# Reading a minibinder's interface, swap by swap

Our target is a SnoaL-like domain-containing protein from Planctomycetia, and our binder is a helical minibinder of 76 residues.

Target sequence: MPASPDPSTPPSLQVAQELIDRFLDSIDPAFRAGGAHVDDDEVHRRNVALLHGVFEAVGLGDFEAYGRTCHEDVTLEIAGSSSVPFLGTWEGRAEVVDATRRNFGMLESQQPEIRSLAAQGDHVVVVMRETGRYIATGDPYAYHSAVVFTFEDGLVRRIREFIADGPPAVA

Starting design: SLRSIIEQAEDALDIVIRRLSGSEREFFESYLDRLEEIVRDYEEEGEDEEEAVQRVIRLLRGLQATLSFLAVLRNN

The two are predicted to dock like this:
């Protein structure tokens, strides 16, 4: 059921076409970097691969697959700017999955971008940026965040996210 | 059309996948399985077209995020 009151929003097929065009334009830049690998440690590579699975599941809206990446005792903490409508702490797989579904359900037109990543011990730190729009108000947002994922037994054990939401650096 | 969009997405994925191997390639191959599910649900199971389009949009956004993940790994 379409619920977009914004007359400037393109038809959904036009949005899909624009996303394909952007993806195609992004391929060569992604491959041009001289690939310096961060670390050859097997545990770090495994945790980075698991983290990719987490981002894939959430990005696809497949929250059942997301739940399968989580330890049964997983915890989620989201802290940061008071303007972010989904700050909080959740414990246990069911609560964390429900919270994530609800939190992502507040947003539309999300354009996430991973800016850097570091693996150390049993954790991976991700620095990222995301733009989008709040469904409730139609207002745009621009998040800058750092997320610490802790892994145990090949599963996500703890997620701590710190979000700054502020004006674009330059207009 | 939705079918044209899906075919373009498959072609775009093939471009990336052919340039990769190992675990980096696997990051992208799962999206082909997801596209197949969308096609099956829409064409065989009668899923509403707007629902199918929204699933494709989410997939394409995830794909963009996966490409940025790859770019970070290769630059660091």
């Amino acid at each position: 059921m379409p619920a977009s009151p914004d007359p400037s929003t393109p038809p959904s097929l036009q949005v899909a076409q624009e996303l394909i065009d952007r993806f195609l334009d992004s391929i060569d830049p992604a491959f041009r970097a001289g690939g310096a690998h961060v670390d050859d440690d097997e545990v770090h590579r495994r945790n980075v691969a698991l983290l990719h699975g987490v981002f894939e599941a959430v990005g696809l809206g497949d929250f059942e697959a997301y739940g399968r990446t989580c330890h049964e005792d997983v915890t989620l903490e989201i802290a940061g700017s008071s303007s972010v409508p989904f700050l909080g702490t959740w414990e246990g797989r069911a609560e964390v999955v429900d919270a994530t579904r609800r939190n992502f359900g507040m947003l539309e037109s999300q354009q996430p971008e991973i800016r850097s990543l570091a693996a150390q011990g049993d954790h991976v730190v991700v620095v990222m940026r995301e733009t989008g729009r709040y469904i409730a108000t139609g207002d745009p947002y621009a998040y800058h965040s750092a997320v610490v994922f802790t892994f145990e037994d090949g599963l996500v054990r703890r997620i701590r996210e710190f979000i700054a939401d502020g004006p674009p650096a330059v207009a | 059309s939705l079918r044209s969009i899906i075919e373009q997405a498959e072609d775009a994925l093939d471009i990336v996948i052919r340039r990769l191997s190992g675990s980096e390639r696997e990051f992208f191959e799962s999206y082909l399985d997801r596209l197949e599910e969308i096609v099956r649900d829409y064409e065989e199971e009668g899923e509403d077209e707007e629902e199918a389009v929204q699933r494709v949009i989410r997939l394409l956004r995830g794909l963009q995020a996966t490409l940025s993940f790859l770019a970070v790994l290769r630059n660091n």

The binder's first and third helices lie against a largely nonpolar stretch of the target that includes Ala16, Ile20, Phe23, Ile27 and Phe31. The third also reaches the target's His52 and the strand residues Ile114 and Leu117, while the second touches the target's His52 and Leu60.

Every structure and binding change here is computed by a model, not measured. Each trial modifies the parent, meaning the best design so far, and is compared with it.

## Trial 1: N75F

The binder's Asn75, in its terminal loop, only grazes the target's Ala33. Is N75F worth keeping for predicted binding?

Prediction: Yes, binding improves.

Phe75 rests against the target's Val38 and Val48, nonpolar side chains that probably suit a ring better than an amide. This variant becomes the parent.

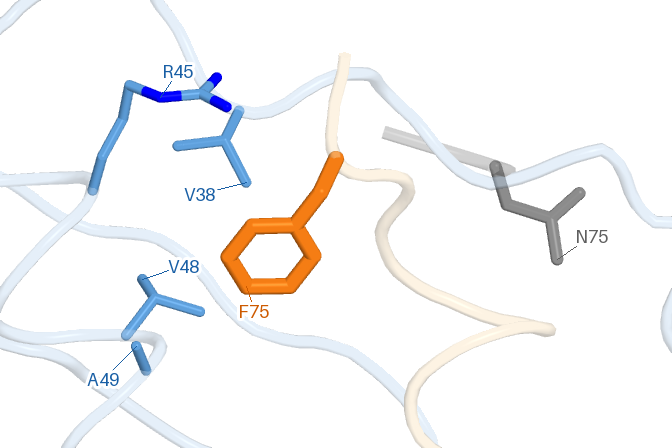
N75F near the target's Val38, Arg45, Val48 and Ala49, with the old binder laid onto the new pose; the old side chain is gray, the new one orange and the target's residues blue. The close-ups each come from a single predicted structure, whose polar contacts are dashed; a bond that most other predictions lack is treated as absent in the text.

## Trial 2: Q64S

The binder's Gln64, in helix 3, touches the target's Phe23 and hydrogen-bonds to its Ser26. Does Q64S impair modelled binding?

Prediction: Not at all; it is greatly enhanced.

Ser64 merely brushes the target's Phe23 and Pro112, so its own contacts do not explain the gain. Perhaps glutamine crowds the interface, and a smaller residue lets the helix settle. The swap is carried forward.

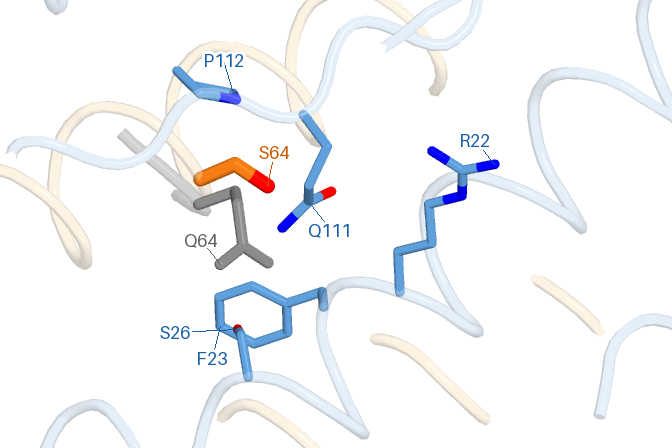
Q64S with the target's Arg22, Phe23, Ser26, Gln111 and Pro112.

## Trial 3: F75N

In the current parent, the binder's Phe75 has no consistent contact with the target. Does restoring asparagine with F75N cost predicted affinity?

Prediction: Yes, affinity is lost.

Asn75 finds no lasting partner either, although the binder's Val72 gains contact with the target's Ala36. The result agrees with trial 1, but the contacts leave it unexplained. Phe75 stays.

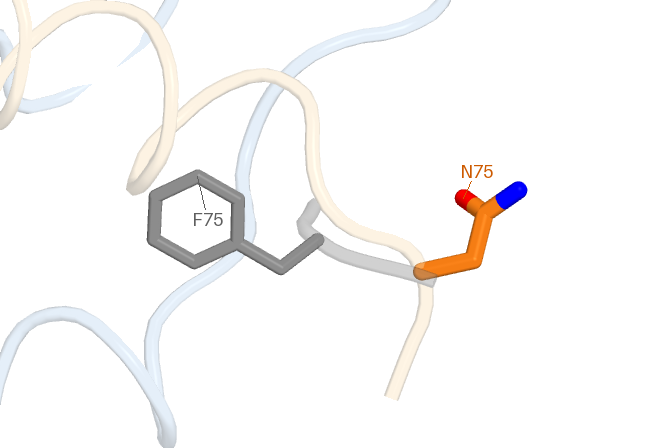
F75N, with the old binder laid onto the new pose and no target residue close enough to draw.

## Trial 4: I5V/L67Y/V72A

In binder helix 1, Ile5 touches the target's Ala16, Gln17 and Ile20. In helix 3, Leu67 meets the target's Phe23, Ser26, Ile27 and Ala30, while Val72 touches its Ile114 and Ser116 and shares a backbone hydrogen bond with its Ala36. Is I5V/L67Y/V72A expected to bind more strongly or more weakly than the parent?

Prediction: Far more weakly.

The pose shifts, and Val5 now meets the target's Leu13 and Ile20. Tyr67 hydrogen-bonds to the target's Asp28 backbone, but the binder's Arg19 loses its salt bridge to that residue. Ala72 retains only the target's Ile114. Added bulk at 67 or lost bulk at 72 could be responsible, though no swap is isolated.

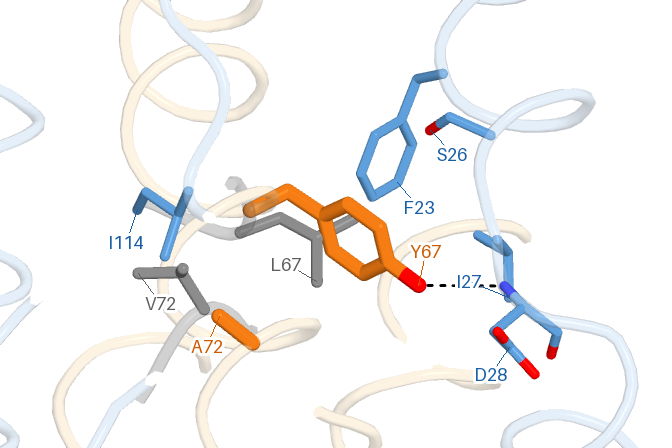
L67Y and V72A with the target's Phe23, Ser26, Ile27, Asp28 and Ile114, the old binder laid onto the new pose.

## Trial 5: I57V/L63M/L70F

Along binder helix 3, Ile57 touches the target's Ser12, Val15, Ala16 and Leu19, Leu63 its Phe23, and Leu70 its His52. Would the model favor keeping I57V/L63M/L70F?

Prediction: Yes, binding improves.

Val57 gives up the target's Ser12, while Met63 and Phe70 keep the same partners. The binder's Phe28 now reaches the target's Phe23, and its Tyr31 packs against the target's Glu56. The nonpolar surfaces may fit more snugly, but no single swap can take the credit. All three enter the parent.

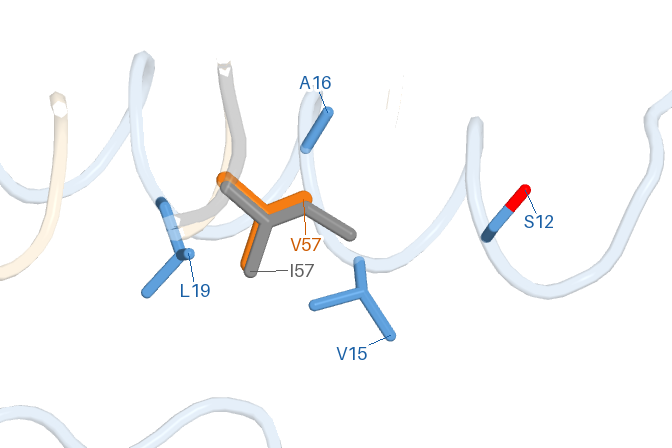
I57V with the target's Ser12, Val15, Ala16 and Leu19.

## Trial 6: R19Y

The binder's Arg19, in helix 1, forms a salt bridge with the target's Asp28 and leans on its Phe31. Is predicted binding impaired by R19Y?

Prediction: Yes, it is impaired.

Tyr19 keeps the target's Phe31 but, being neutral, cannot form the salt bridge, which is the likely cost. The binder's Val72 also loses its backbone bond to the target's Ala36. Arg19 stays.

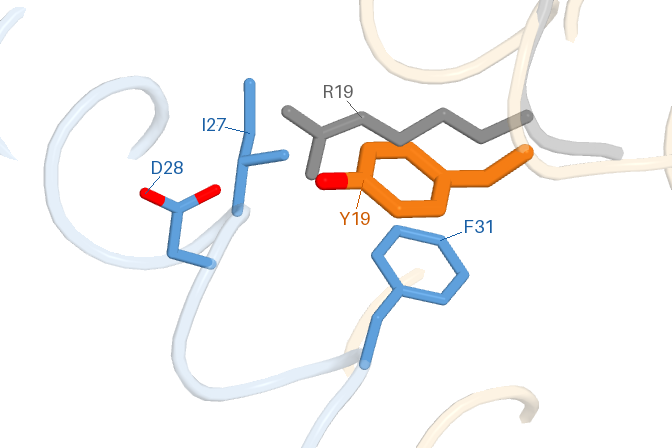
R19Y with the target's Ile27, Asp28 and Phe31.

## Trial 7: I5V/L73F/R74L

The binder's Ile5 now touches the target's Leu13, Ala16 and Gln17. Leu73, at the end of binder helix 3, meets the target's Val48, and the loop residue Arg74 lies against the target's Phe31. Does I5V/L73F/R74L lose computed affinity?

Prediction: Yes, affinity drops.

Phe73 adds the target's Ala36, Val38 and Leu117, but Val5 trades the target's Ala16 and Gln17 for Ile20, and Leu74 makes no stable contact. Those losses may outweigh the ring's wider reach. The parent stands.

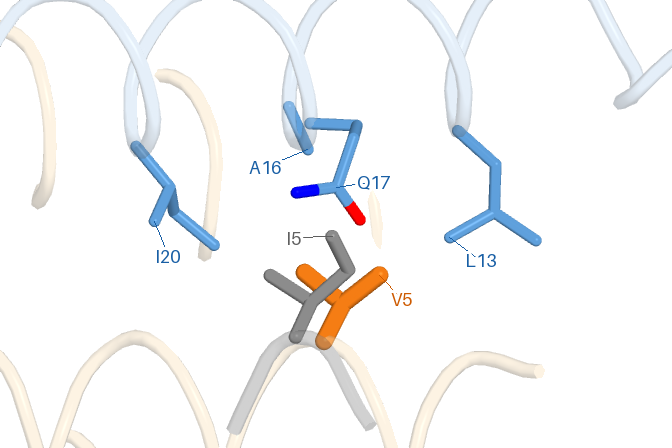
I5V with the target's Leu13, Ala16, Gln17 and Ile20.

## Trial 8: Q8M/R34K/L73F

The binder's Gln8, in helix 1, hydrogen-bonds to the target's Gln17 and touches its Ile20. Arg34, in helix 2, skims the target's Leu60, and Leu73 meets its Val48. Is Q8M/R34K/L73F a stronger or weaker predicted binder than the parent?

Prediction: Much weaker.

The model cannot place this variant reliably, so there are no new contacts to read. Methionine would forfeit Gln8's hydrogen bond, but that is only one possible cause.

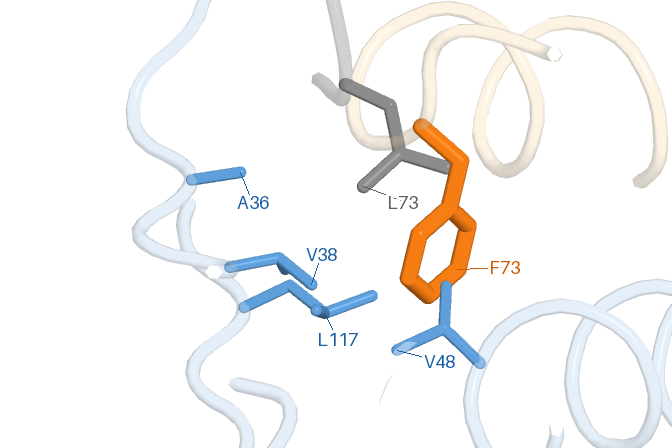
L73F with the target's Ala36, Val38, Val48 and Leu117, the variant laid onto the parent's pose.

## Trial 9: F69L

The binder's Phe69, in helix 3, sits among the target's Val48, Leu51, His52, Phe55, Ile114 and Leu117. Is F69L worth adopting for predicted binding?

Prediction: No, binding declines sharply.

Leu69 reaches only the target's His52 and Ile114, and the binder's Arg61 loses its hydrogen bond to the target's Gly59 backbone. Leucine is hydrophobic, but it seems too small to fill this pocket.

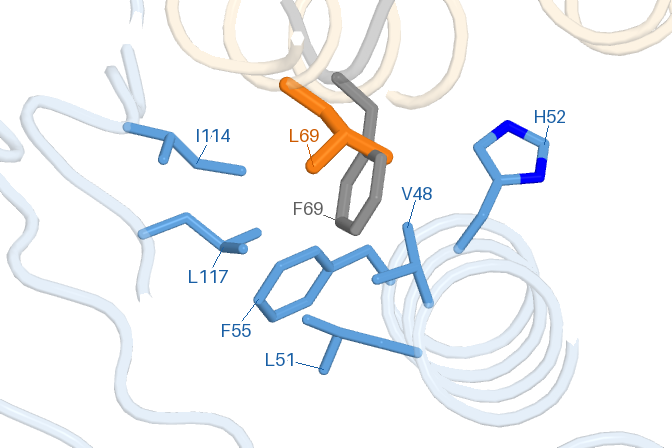
F69L with the target's Val48, Leu51, His52, Phe55, Ile114 and Leu117.

## Trial 10: E49N/V57M/R61A

In binder helix 3, Glu49 grazes the target's Leu13, and Val57 touches its Val15, Ala16 and Leu19. Arg61 bonds to the target's Gly59 backbone and lies against its Phe104. Does E49N/V57M/R61A impair modelled binding?

Prediction: Yes, severely.

The pose moves. Asn49 has no regular partner, Met57 adds the target's Ser12, and Ala61 scarcely reaches the target's Gln110 and Pro112. The binder's Tyr31 also loses its hydrogen bond to the target's Glu56. Removing arginine's long, hydrogen-bonding side chain is a plausible cause, though it is not tested alone.

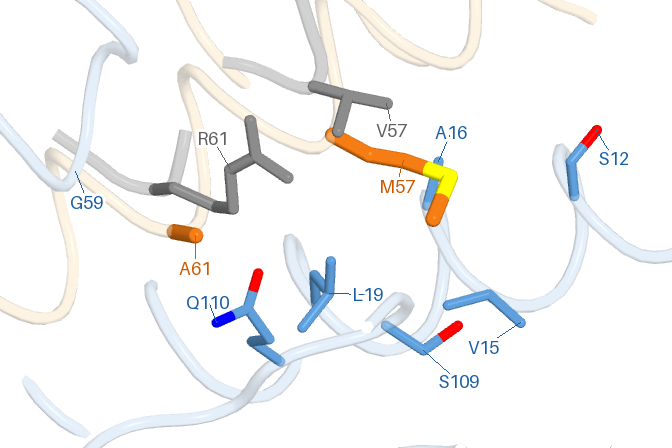
V57M and R61A with the target's Ser12, Val15, Ala16, Leu19, Gly59, Ser109 and Gln110.

## Trial 11: G62K

The binder's Gly62, in helix 3, makes only glancing contact with the target's Glu56, Gly59 and Leu60. Does G62K lose predicted affinity?

Prediction: Yes, a great deal.

Lys62 forms a salt bridge with the target's Glu56 and touches its Leu60. However, the binder's Tyr31 stops packing against Glu56, and its Arg61 loses the bond to the target's Gly59. Lysine probably takes up room its neighbors need, so even a well-matched charge does not pay.

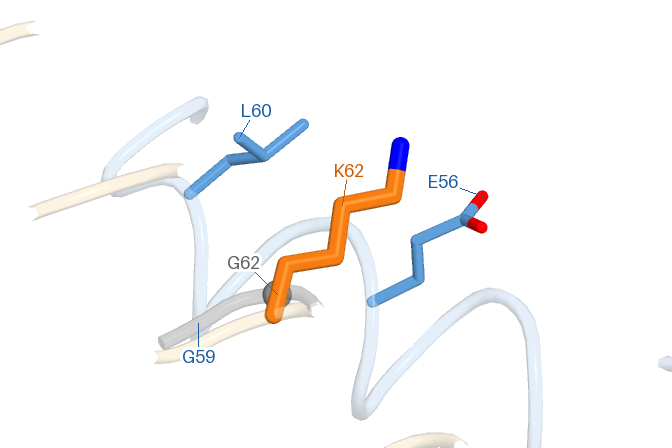
G62K with the target's Glu56, Gly59 and Leu60.

## Trial 12: F69M

The binder's Phe69 still occupies the pocket between the target's Val48–Phe55 stretch and its Ile114 and Leu117. Is F69M expected to bind more strongly or more weakly than the parent?

Prediction: Far more weakly.

Met69 keeps the target's His52, Ile114 and Leu117 but misses Val48, Leu51 and Phe55. The hydrogen bonds from the binder's Tyr31 and Arg61 also disappear. A flexible chain apparently cannot replace a broad ring here.

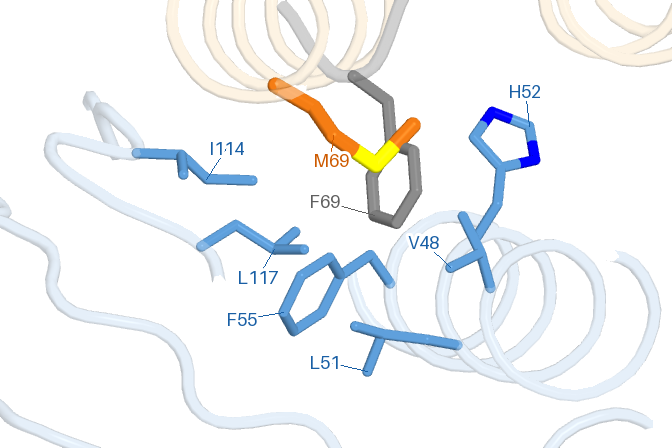
F69M with the target's Val48, Leu51, His52, Phe55, Ile114 and Leu117.

## Trial 13: F69W

Consider the binder's Phe69 again, in the same pocket. Would F69W be worth keeping for computed binding?

Prediction: Not especially; binding barely changes.

Trp69 retains all of phenylalanine's partners and adds the target's Val126. Together with leucine and methionine, this suggests that the pocket needs an aromatic ring but gains little from a larger one. The parent keeps Phe69.

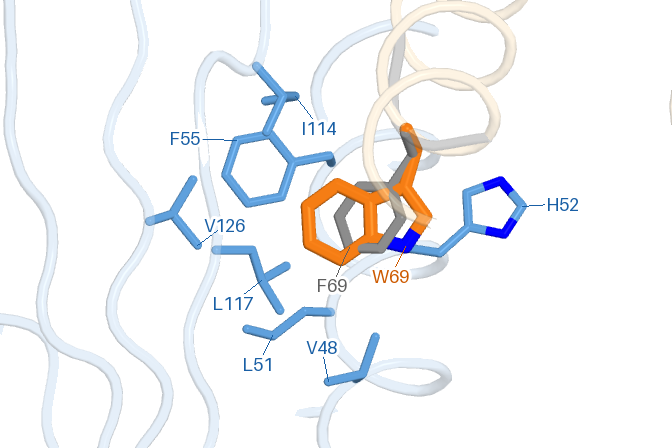
F69W with the target's Val48, Leu51, His52, Phe55, Ile114, Leu117 and Val126.

## Trial 14: Y31F/E50L/V57F

The binder's Tyr31, in helix 2, hydrogen-bonds to the target's Glu56. In helix 3, Glu50 bonds to the target's Ser12, and Val57 meets its Val15, Ala16 and Leu19. Is predicted binding impaired by Y31F/E50L/V57F?

Prediction: Yes, heavily.

No trustworthy pose emerges. Phe31 and Leu50 lack the polar groups for those bonds, and Phe57 may crowd the target's helix, but these effects cannot be separated.

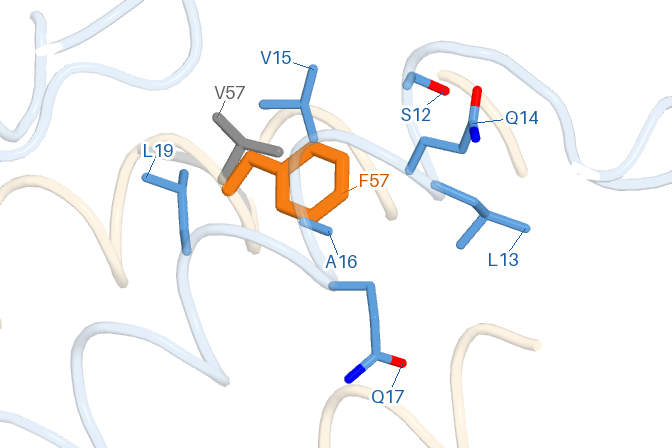
V57F with the target's Ser12, Leu13, Gln14, Val15, Ala16, Gln17 and Leu19, the variant laid onto the parent's pose.

## Trial 15: Y31K/E50S/F70Y

The binder's Tyr31 and Glu50 bond to the target's Glu56 and Ser12, respectively, and its Phe70 rests on the target's His52. Does Y31K/E50S/F70Y lose modelled affinity?

Prediction: Yes, the loss is large.

Again the binder's placement is uncertain. Lysine could in principle pair with the target's Glu56, and serine can hydrogen-bond, so the original shapes may matter as well as polarity. The added hydroxyl at 70 could also be responsible.

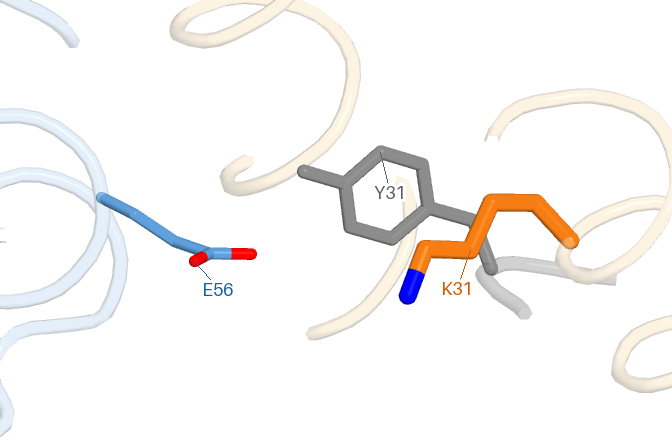
Y31K with the target's Glu56.

## What this target wants

The best design is the one from trial 5, carrying I57V/L63M/Q64S/L70F/N75F. It is predicted to bind far better than the start, with a confidently modelled interface.

Final design: SLRSIIEQAEDALDIVIRRLSGSEREFFESYLDRLEEIVRDYEEEGEDEEEAVQRVVRLLRGMSATLSFFAVLRFN

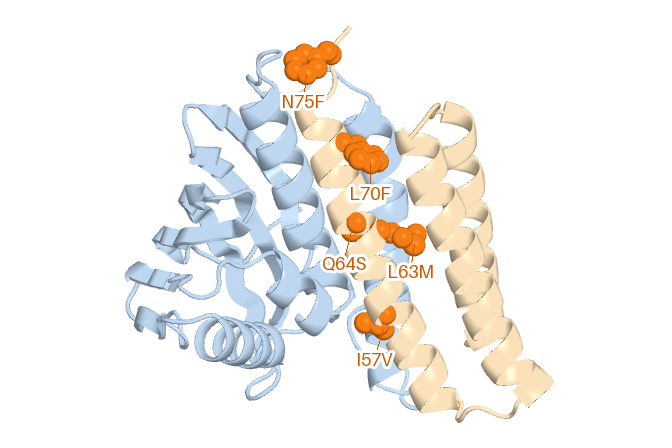
The final complex, with the target pale blue, the binder pale orange and side chains that differ from the start as orange spheres.

The predictions favor an aromatic ring, phenylalanine or tryptophan, at binder position 69, filling the pocket by the target's Phe55 and Ile114. They prefer serine to glutamine at 64, glycine to lysine at 62, arginine at 19 facing the target's Asp28, and phenylalanine at 75, whose structural role is unclear.

Evidence from combined swaps is less specific. It supports the binder's Val57, Met63 and Phe70 as a set, and retaining the nonpolar Ile5, Leu67 and Val72 along with the hydrogen-bonding Gln8, Tyr31, Glu50 and Arg61.

The predictions argue against underfilling the pocket at 69, adding bulk at 62 or 64, and trading established polar contacts for hydrophobic side chains. A new contact should be weighed against those it displaces.